The starting design is a 121-residue nanobody that lies across exposed strands of its target, the signal recognition particle 19 kDa protein from Nitrososphaerota. All structures and binding effects here are inferred by computation, not observed.

Target: MLKTRSRDYKVIWPVYFERRVSRGGGRRVPSKLALDNVTVDRIVKACRELGLEYEVFEGAYPSMWWRRTGYVVVKADGVKKEELIRRIASAMKKR

Starting binder: QVQLVESGGGLVQAGGSLRLSCAASGFRYNVDNMYWYRQAPGKEREWVAAINLGDGSTRYADSVKGRFTISRDNAKNTVYLQMNSLKPEDTAVYYCNVVEFIDRDSAYLYWGQGTQVTVSA

Numbering runs sequentially along each chain, with no antibody scheme. The binder's CDR3 loop pairs backbone to backbone with a target strand, D105 bonding to target V11 and A107 to target Y9. Binder D105 also forms salt bridges with target R28 and K81, and binder F101 rests on target V11 and Y71. Binder Y35, N97, V99 and L109 surround the ring of target F57.

## D55T/Y108F

Binder D55, in CDR2, has no lasting target contact, while Y108, in CDR3, lies against target R5, S6 and R7. What does D55T/Y108F do to binding?

It leaves predicted binding about unchanged, so the starting design remains the current lead. T55 stays free, and F108 settles on target S6 alone, suggesting that the tyrosine hydroxyl adds little.

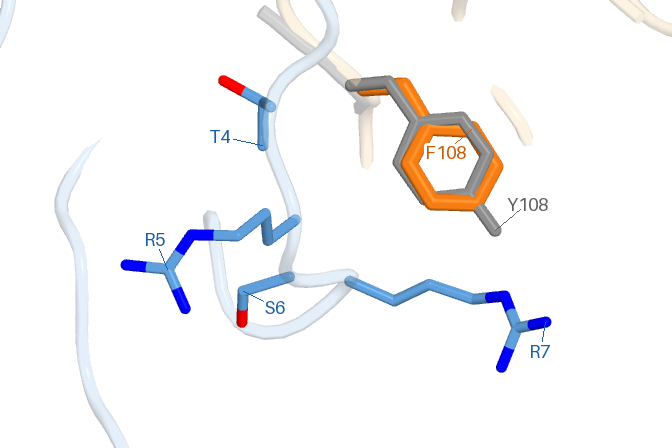
Y108F, with the old side chain gray, the new one orange, and target T4, R5, S6 and R7 blue. The close-ups each come from a single predicted structure, whose polar contacts are dashed; only those that persist from model to model count as bonds in the text.

## A107W

Binder A107 holds target Y9 through its backbone and carries only a methyl side chain. How would you rate A107W?

Harmful, most likely: predicted binding falls, and the change is dropped. No reliable bound structure emerges, but a large indole may not fit where the backbones meet.

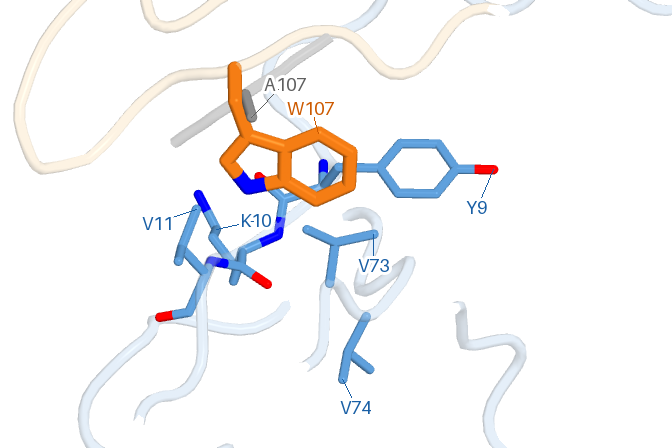
A107W laid onto the earlier design's pose, near target Y9, V11 and V73.

## R28I

The binder's own R28, in CDR1, makes no persistent contact with the target. Is binding up, down or flat after R28I?

Down, by prediction, so arginine stays. The variant cannot be placed on the target with confidence, and the contacts do not explain the loss.

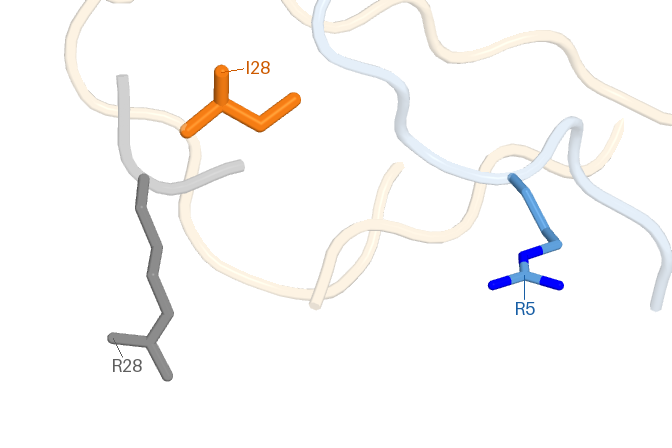
Binder R28I, shown with target R5.

## I102P/L109V

In CDR3, I102 touches target R7, and L109 touches target Y9, E55 and F57. How does I102P/L109V affect recognition of the target?

Predicted recognition improves greatly, and this variant becomes the current lead. P102 only grazes target R7, while V109 bonds to the backbone of target T4 and nestles against target T4, F57 and V73.

Elsewhere, binder Y37 moves its hydrogen bond from target V56 to E58, and binder R59 gains a salt bridge to that glutamate. The bridge from binder E44 to target R48 is lost. Proline may stiffen the loop and valine may suit an extended backbone, but neither can be credited alone.

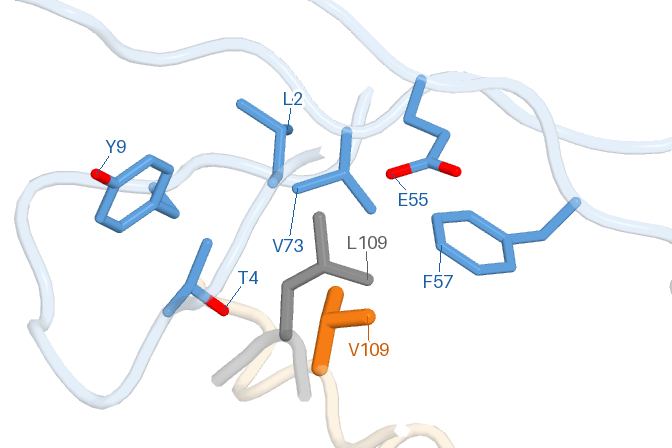
L109V among target T4, Y9, E55, F57 and V73.

## D103N/Y110M

In the current lead's CDR3, D103 forms a salt bridge with target R7, and Y110 leans on target R5. Is D103N/Y110M an improvement?

No, it is a predicted step backward and is set aside. N103 has no steady partner, and M110 shifts to target T4 and S6. Losing the charge pair, the aromatic ring or both could be responsible.

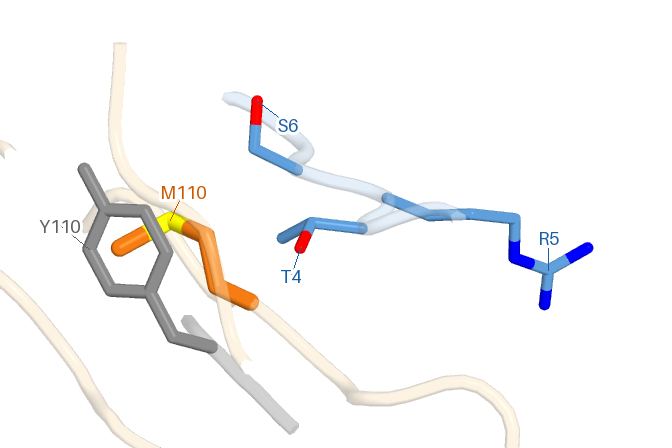
Y110M beside target T4, R5 and S6.

## N97P

Binder N97, at the base of CDR3, sits against target F57. Is N97P worth making?

Probably, yes. A gain in binding is predicted, and P97 joins the current lead. It still meets target F57, now accompanied by binder Y35 and Y37, and binder F101 regains target V11. Proline's nonpolar ring plausibly suits phenylalanine better than an amide does. The gain comes even though binder D103 loses its bridge to target R7.

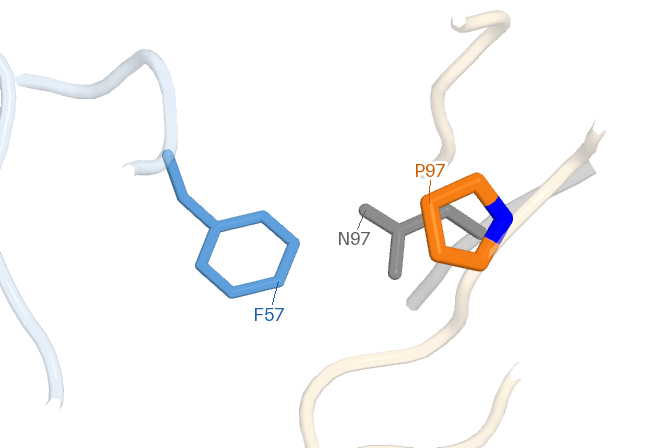
N97P next to target F57.

## Y35N

Binder Y35, in CDR1, covers target F57 and E58 and hydrogen-bonds to the latter's backbone. What does Y35N do to binding?

It impairs predicted binding, so tyrosine stays. The shorter asparagine scarcely reaches either residue. New contacts elsewhere, including a salt bridge from binder R45 to target E55, apparently cannot replace the ring and its hydroxyl.

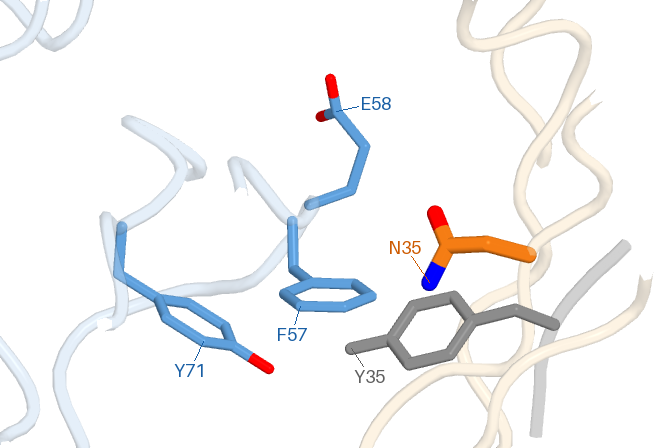
Y35N with target F57, E58 and Y71.

## V99W/A107D

In CDR3, V99 presses on target F57, and A107 pairs with target Y9. How does V99W/A107D rate?

Very harmful, most likely, with a large predicted loss that leaves the current lead in place. The bound arrangement is uncertain. Tryptophan may crowd target F57, or aspartate may put a charge in a largely nonpolar spot.

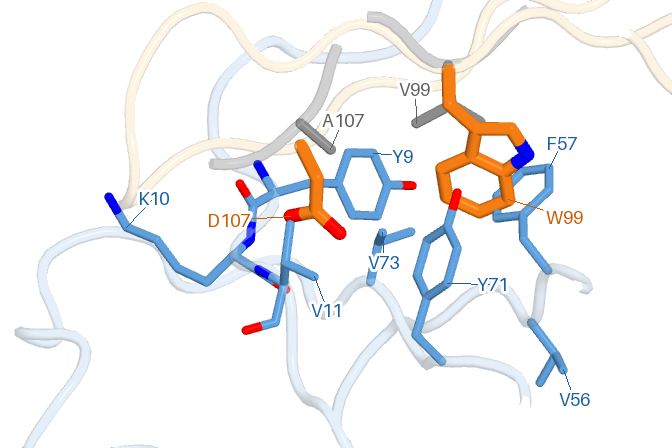
V99W/A107D laid onto the earlier design's pose, with target Y9, V11, F57, Y71 and V73.

## Y110I

Binder Y110, late in CDR3, now rests on target T4. Does Y110I send binding up or down, or leave it flat?

Flat, as modelled, and the change is not kept. I110 merely brushes target K3 and T4, while binder E100 gains a salt bridge to target R5. The ring at this position seems dispensable.

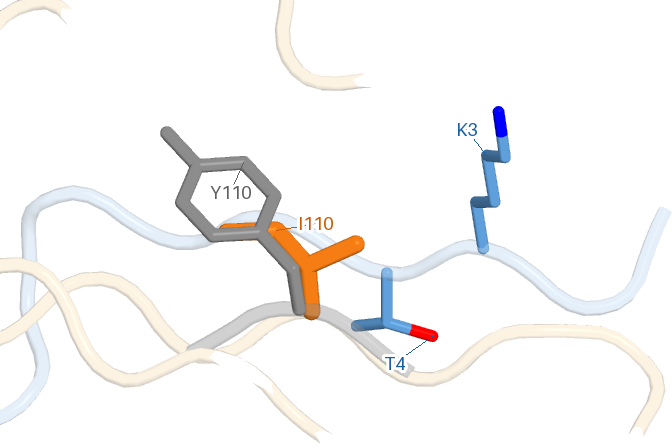
Y110I near target K3 and T4.

## A107T

Threonine would add a small branch at binder A107, the backbone partner of target Y9. What happens to recognition with A107T?

Recognition is predicted to suffer, and alanine stays. T107 keeps the backbone bond and adds contact with target V73, so the contacts alone do not explain the loss. Taken with A107W, it suggests that this site prefers a very small side chain.

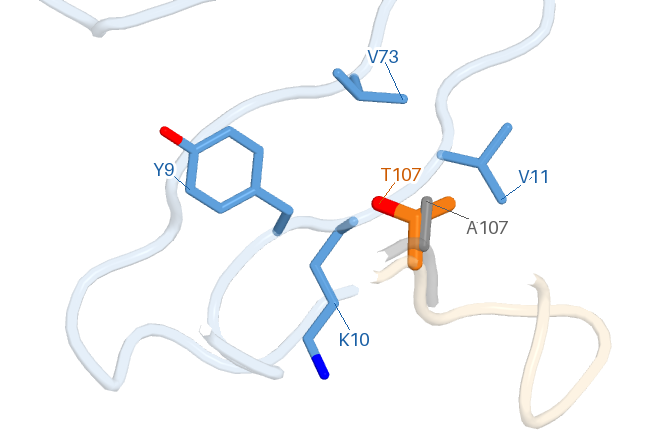
A107T with target Y9, K10, V11 and V73.

## S106Y/V109S

In CDR3, S106 skims target Y9, K10 and V11, while V109 lies on target F57. Does S106Y/V109S improve on the current lead?

No, it is a large step backward in predicted binding and is discarded. Y106 reaches target R7 and K10, and S109 hydrogen-bonds to target E55 while staying beside F57. A polar serine may serve that aromatic patch poorly, although the bulky tyrosine could share the blame.

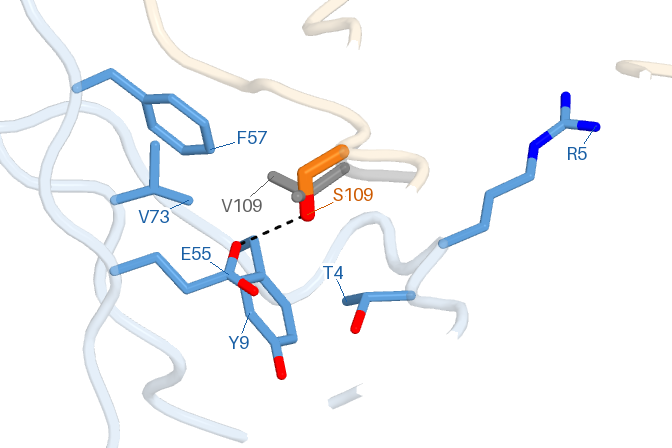
V109S among target Y9, E55, F57 and V73.

## F101V

Binder F101, in CDR3, spans target V11 and Y71. Is F101V worth it?

Probably not; binding is predicted to fall sharply, so F101 remains. Valine makes no lasting target contact. Being hydrophobic is apparently not enough without the ring's reach and breadth.

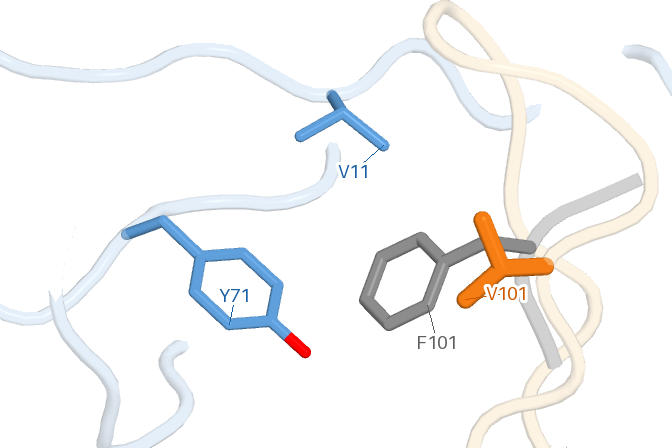
F101V opposite target V11 and Y71.

## R104I/A107L

Binder R104, in CDR3, lightly touches target V11, Y16 and K81, and binder A107 bonds to target Y9. What does R104I/A107L do to binding?

It severely impairs predicted binding and is not carried forward. I104 finds target Y61, and L107 meets target V11 and V73, but the backbone bonds from binder positions 105 and 107 disappear. Leucine may wedge the strands apart, consistent with the other replacements of A107, though its effect is not isolated.

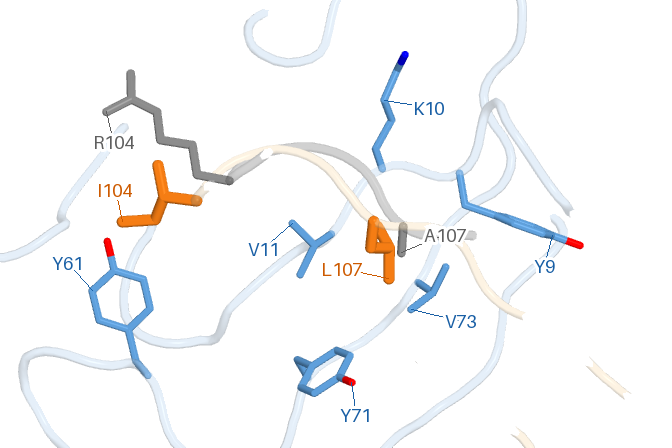
R104I/A107L with target Y9, V11, Y61 and V73.

## R59D/D105I

Binder R59, in CDR2, bridges to target E58 but also lies against the like-charged target R68. Binder D105 engages target R28, K81 and the V11 backbone. How would you rate R59D/D105I?

Most likely very harmful: computed binding drops steeply, and both original residues stay. No dependable structure results. Both changes remove charge pairing, and D59 might also repel target E58, so either could contribute.

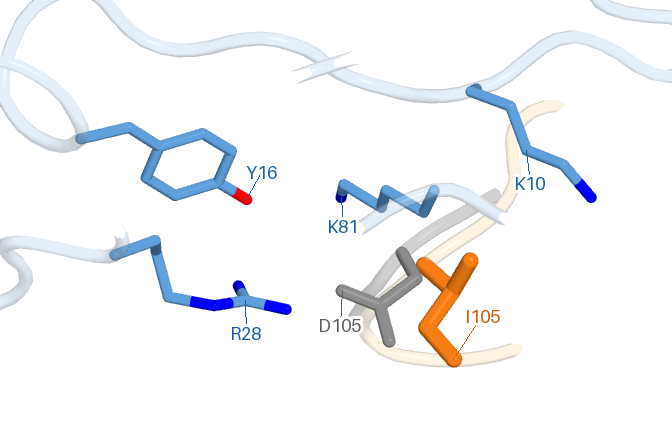
D105I with target K10, Y16, R28 and K81.

## Y35E/F101D

Binder Y35 covers target F57 and E58, and binder F101 covers target V11 and Y71. Up, down or flat after Y35E/F101D?

Far down, by prediction, so the current lead stands. The variant has no trustworthy placement. Each ring has already proved costly to replace in the models, and carboxylates probably match these largely nonpolar surfaces badly.

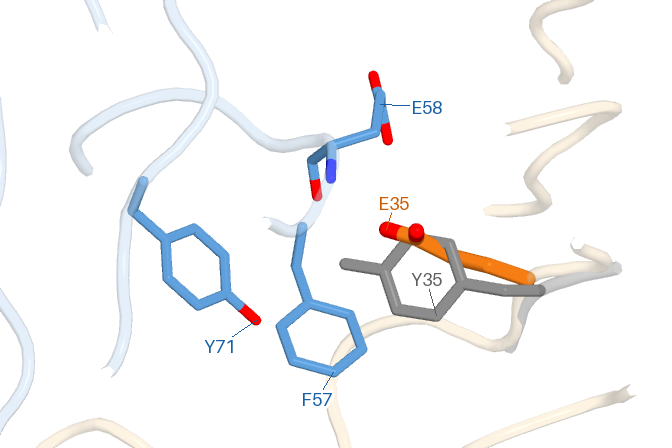
Y35E laid onto the earlier design's pose, with target F57, E58 and Y71.

## S106L

Binder S106 has only glancing contact with target Y9, K10 and V11. How does S106L affect recognition?

Predicted recognition looks essentially the same, and serine is retained. Leucine touches those residues just as lightly, so position 106 seems to tolerate some bulk. That hints at V109S as the costly part of S106Y/V109S, although tyrosine is larger than leucine.

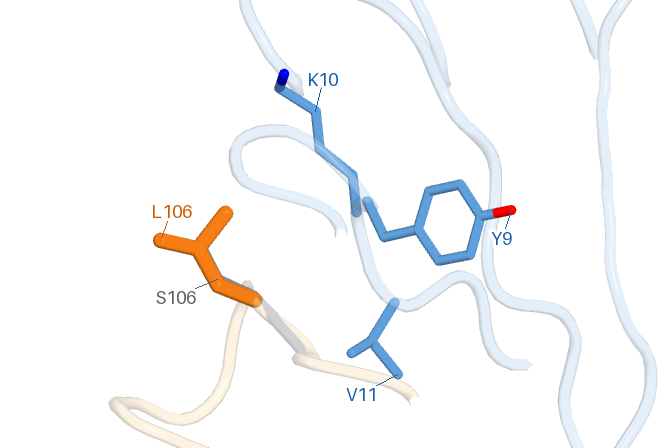
S106L alongside target Y9, K10 and V11.

## R104K

Binder R104 sits at the fringe of target V11, Y16 and K81. Is R104K, which keeps the positive charge, an improvement?

No, it is predicted to be on par, and arginine stays. K104 comes near the positive target R28 at no evident cost, perhaps because neither side chain is closely engaged.

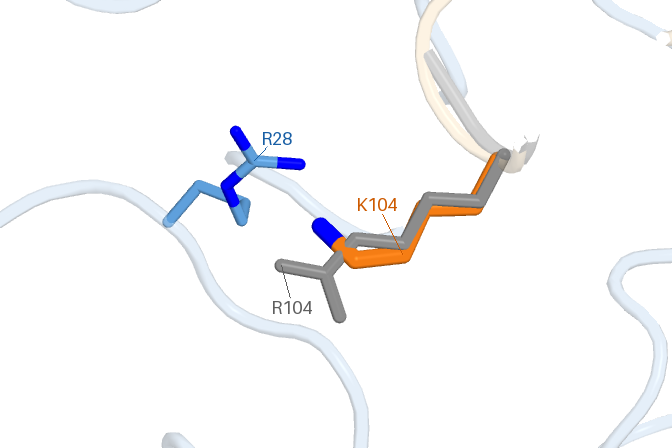
R104K near target R28.

## N52S/Y108F

Binder N52, in CDR2, has no regular target partner, and binder Y108 now only grazes target R7. Is N52S/Y108F worth making?

Probably, yes. Binding is predicted to rise, and the variant becomes the current lead. S52 remains out of contact, while F108 rests on target D8. Backbone pairing extends, with binder V109 bonding to target R7 and binder W111 to target R5, and the backbone of binder L4 bonds to target T4.

This longer pairing may explain the gain. Y108F is about neutral alongside D55T in the starting design, so the benefit could depend on N52S or on the changes adopted since.

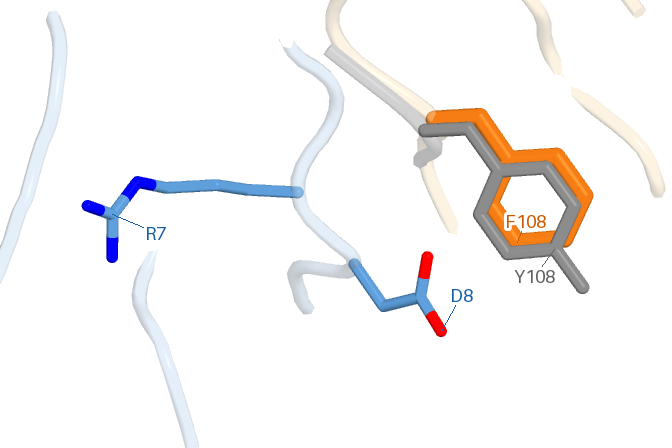
Y108F with target R7 and D8.

## What this target wants

The best design overall carries N52S/N97P/I102P/Y108F/L109V. It has a confidently modelled interface and is predicted to bind far better than the start.

Final binder: QVQLVESGGGLVQAGGSLRLSCAASGFRYNVDNMYWYRQAPGKEREWVAAISLGDGSTRYADSVKGRFTISRDNAKNTVYLQMNSLKPEDTAVYYCPVVEFPDRDSAFVYWGQGTQVTVSA

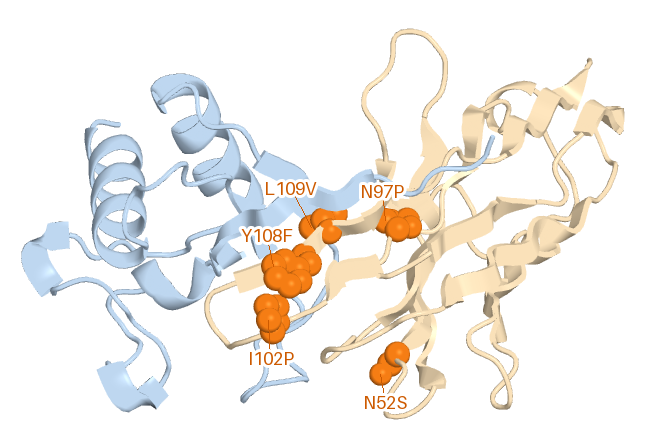
The final complex, with the target pale blue, the binder pale orange and side chains that differ from the start as orange spheres.

The predictions favor a nonpolar enclosure for target F57, built from binder Y35, Y37, P97, V99, V109 and W111, with both tyrosines also bonding to the backbone of target E58. They also favor a large aromatic side chain at binder position 101 to reach target V11 and Y71.

Along the target strand, the preferred CDR3 pairs through its backbone, with a small alanine at 107 and with P102 and V109 adopted together. The best models keep acidic binder D105 facing target R28 and K81, and basic binder R59 facing target E58. Binder positions 104, 106 and 110 each accept at least one substitute with little predicted effect.

The predictions argue against enlarging binder A107, shrinking or charging the rings at 35 and 101, and removing the salt bridges at 59 and 105 together. They also call for care with residues that look idle, such as binder R28, and with added contacts, which do not always bring better predicted binding.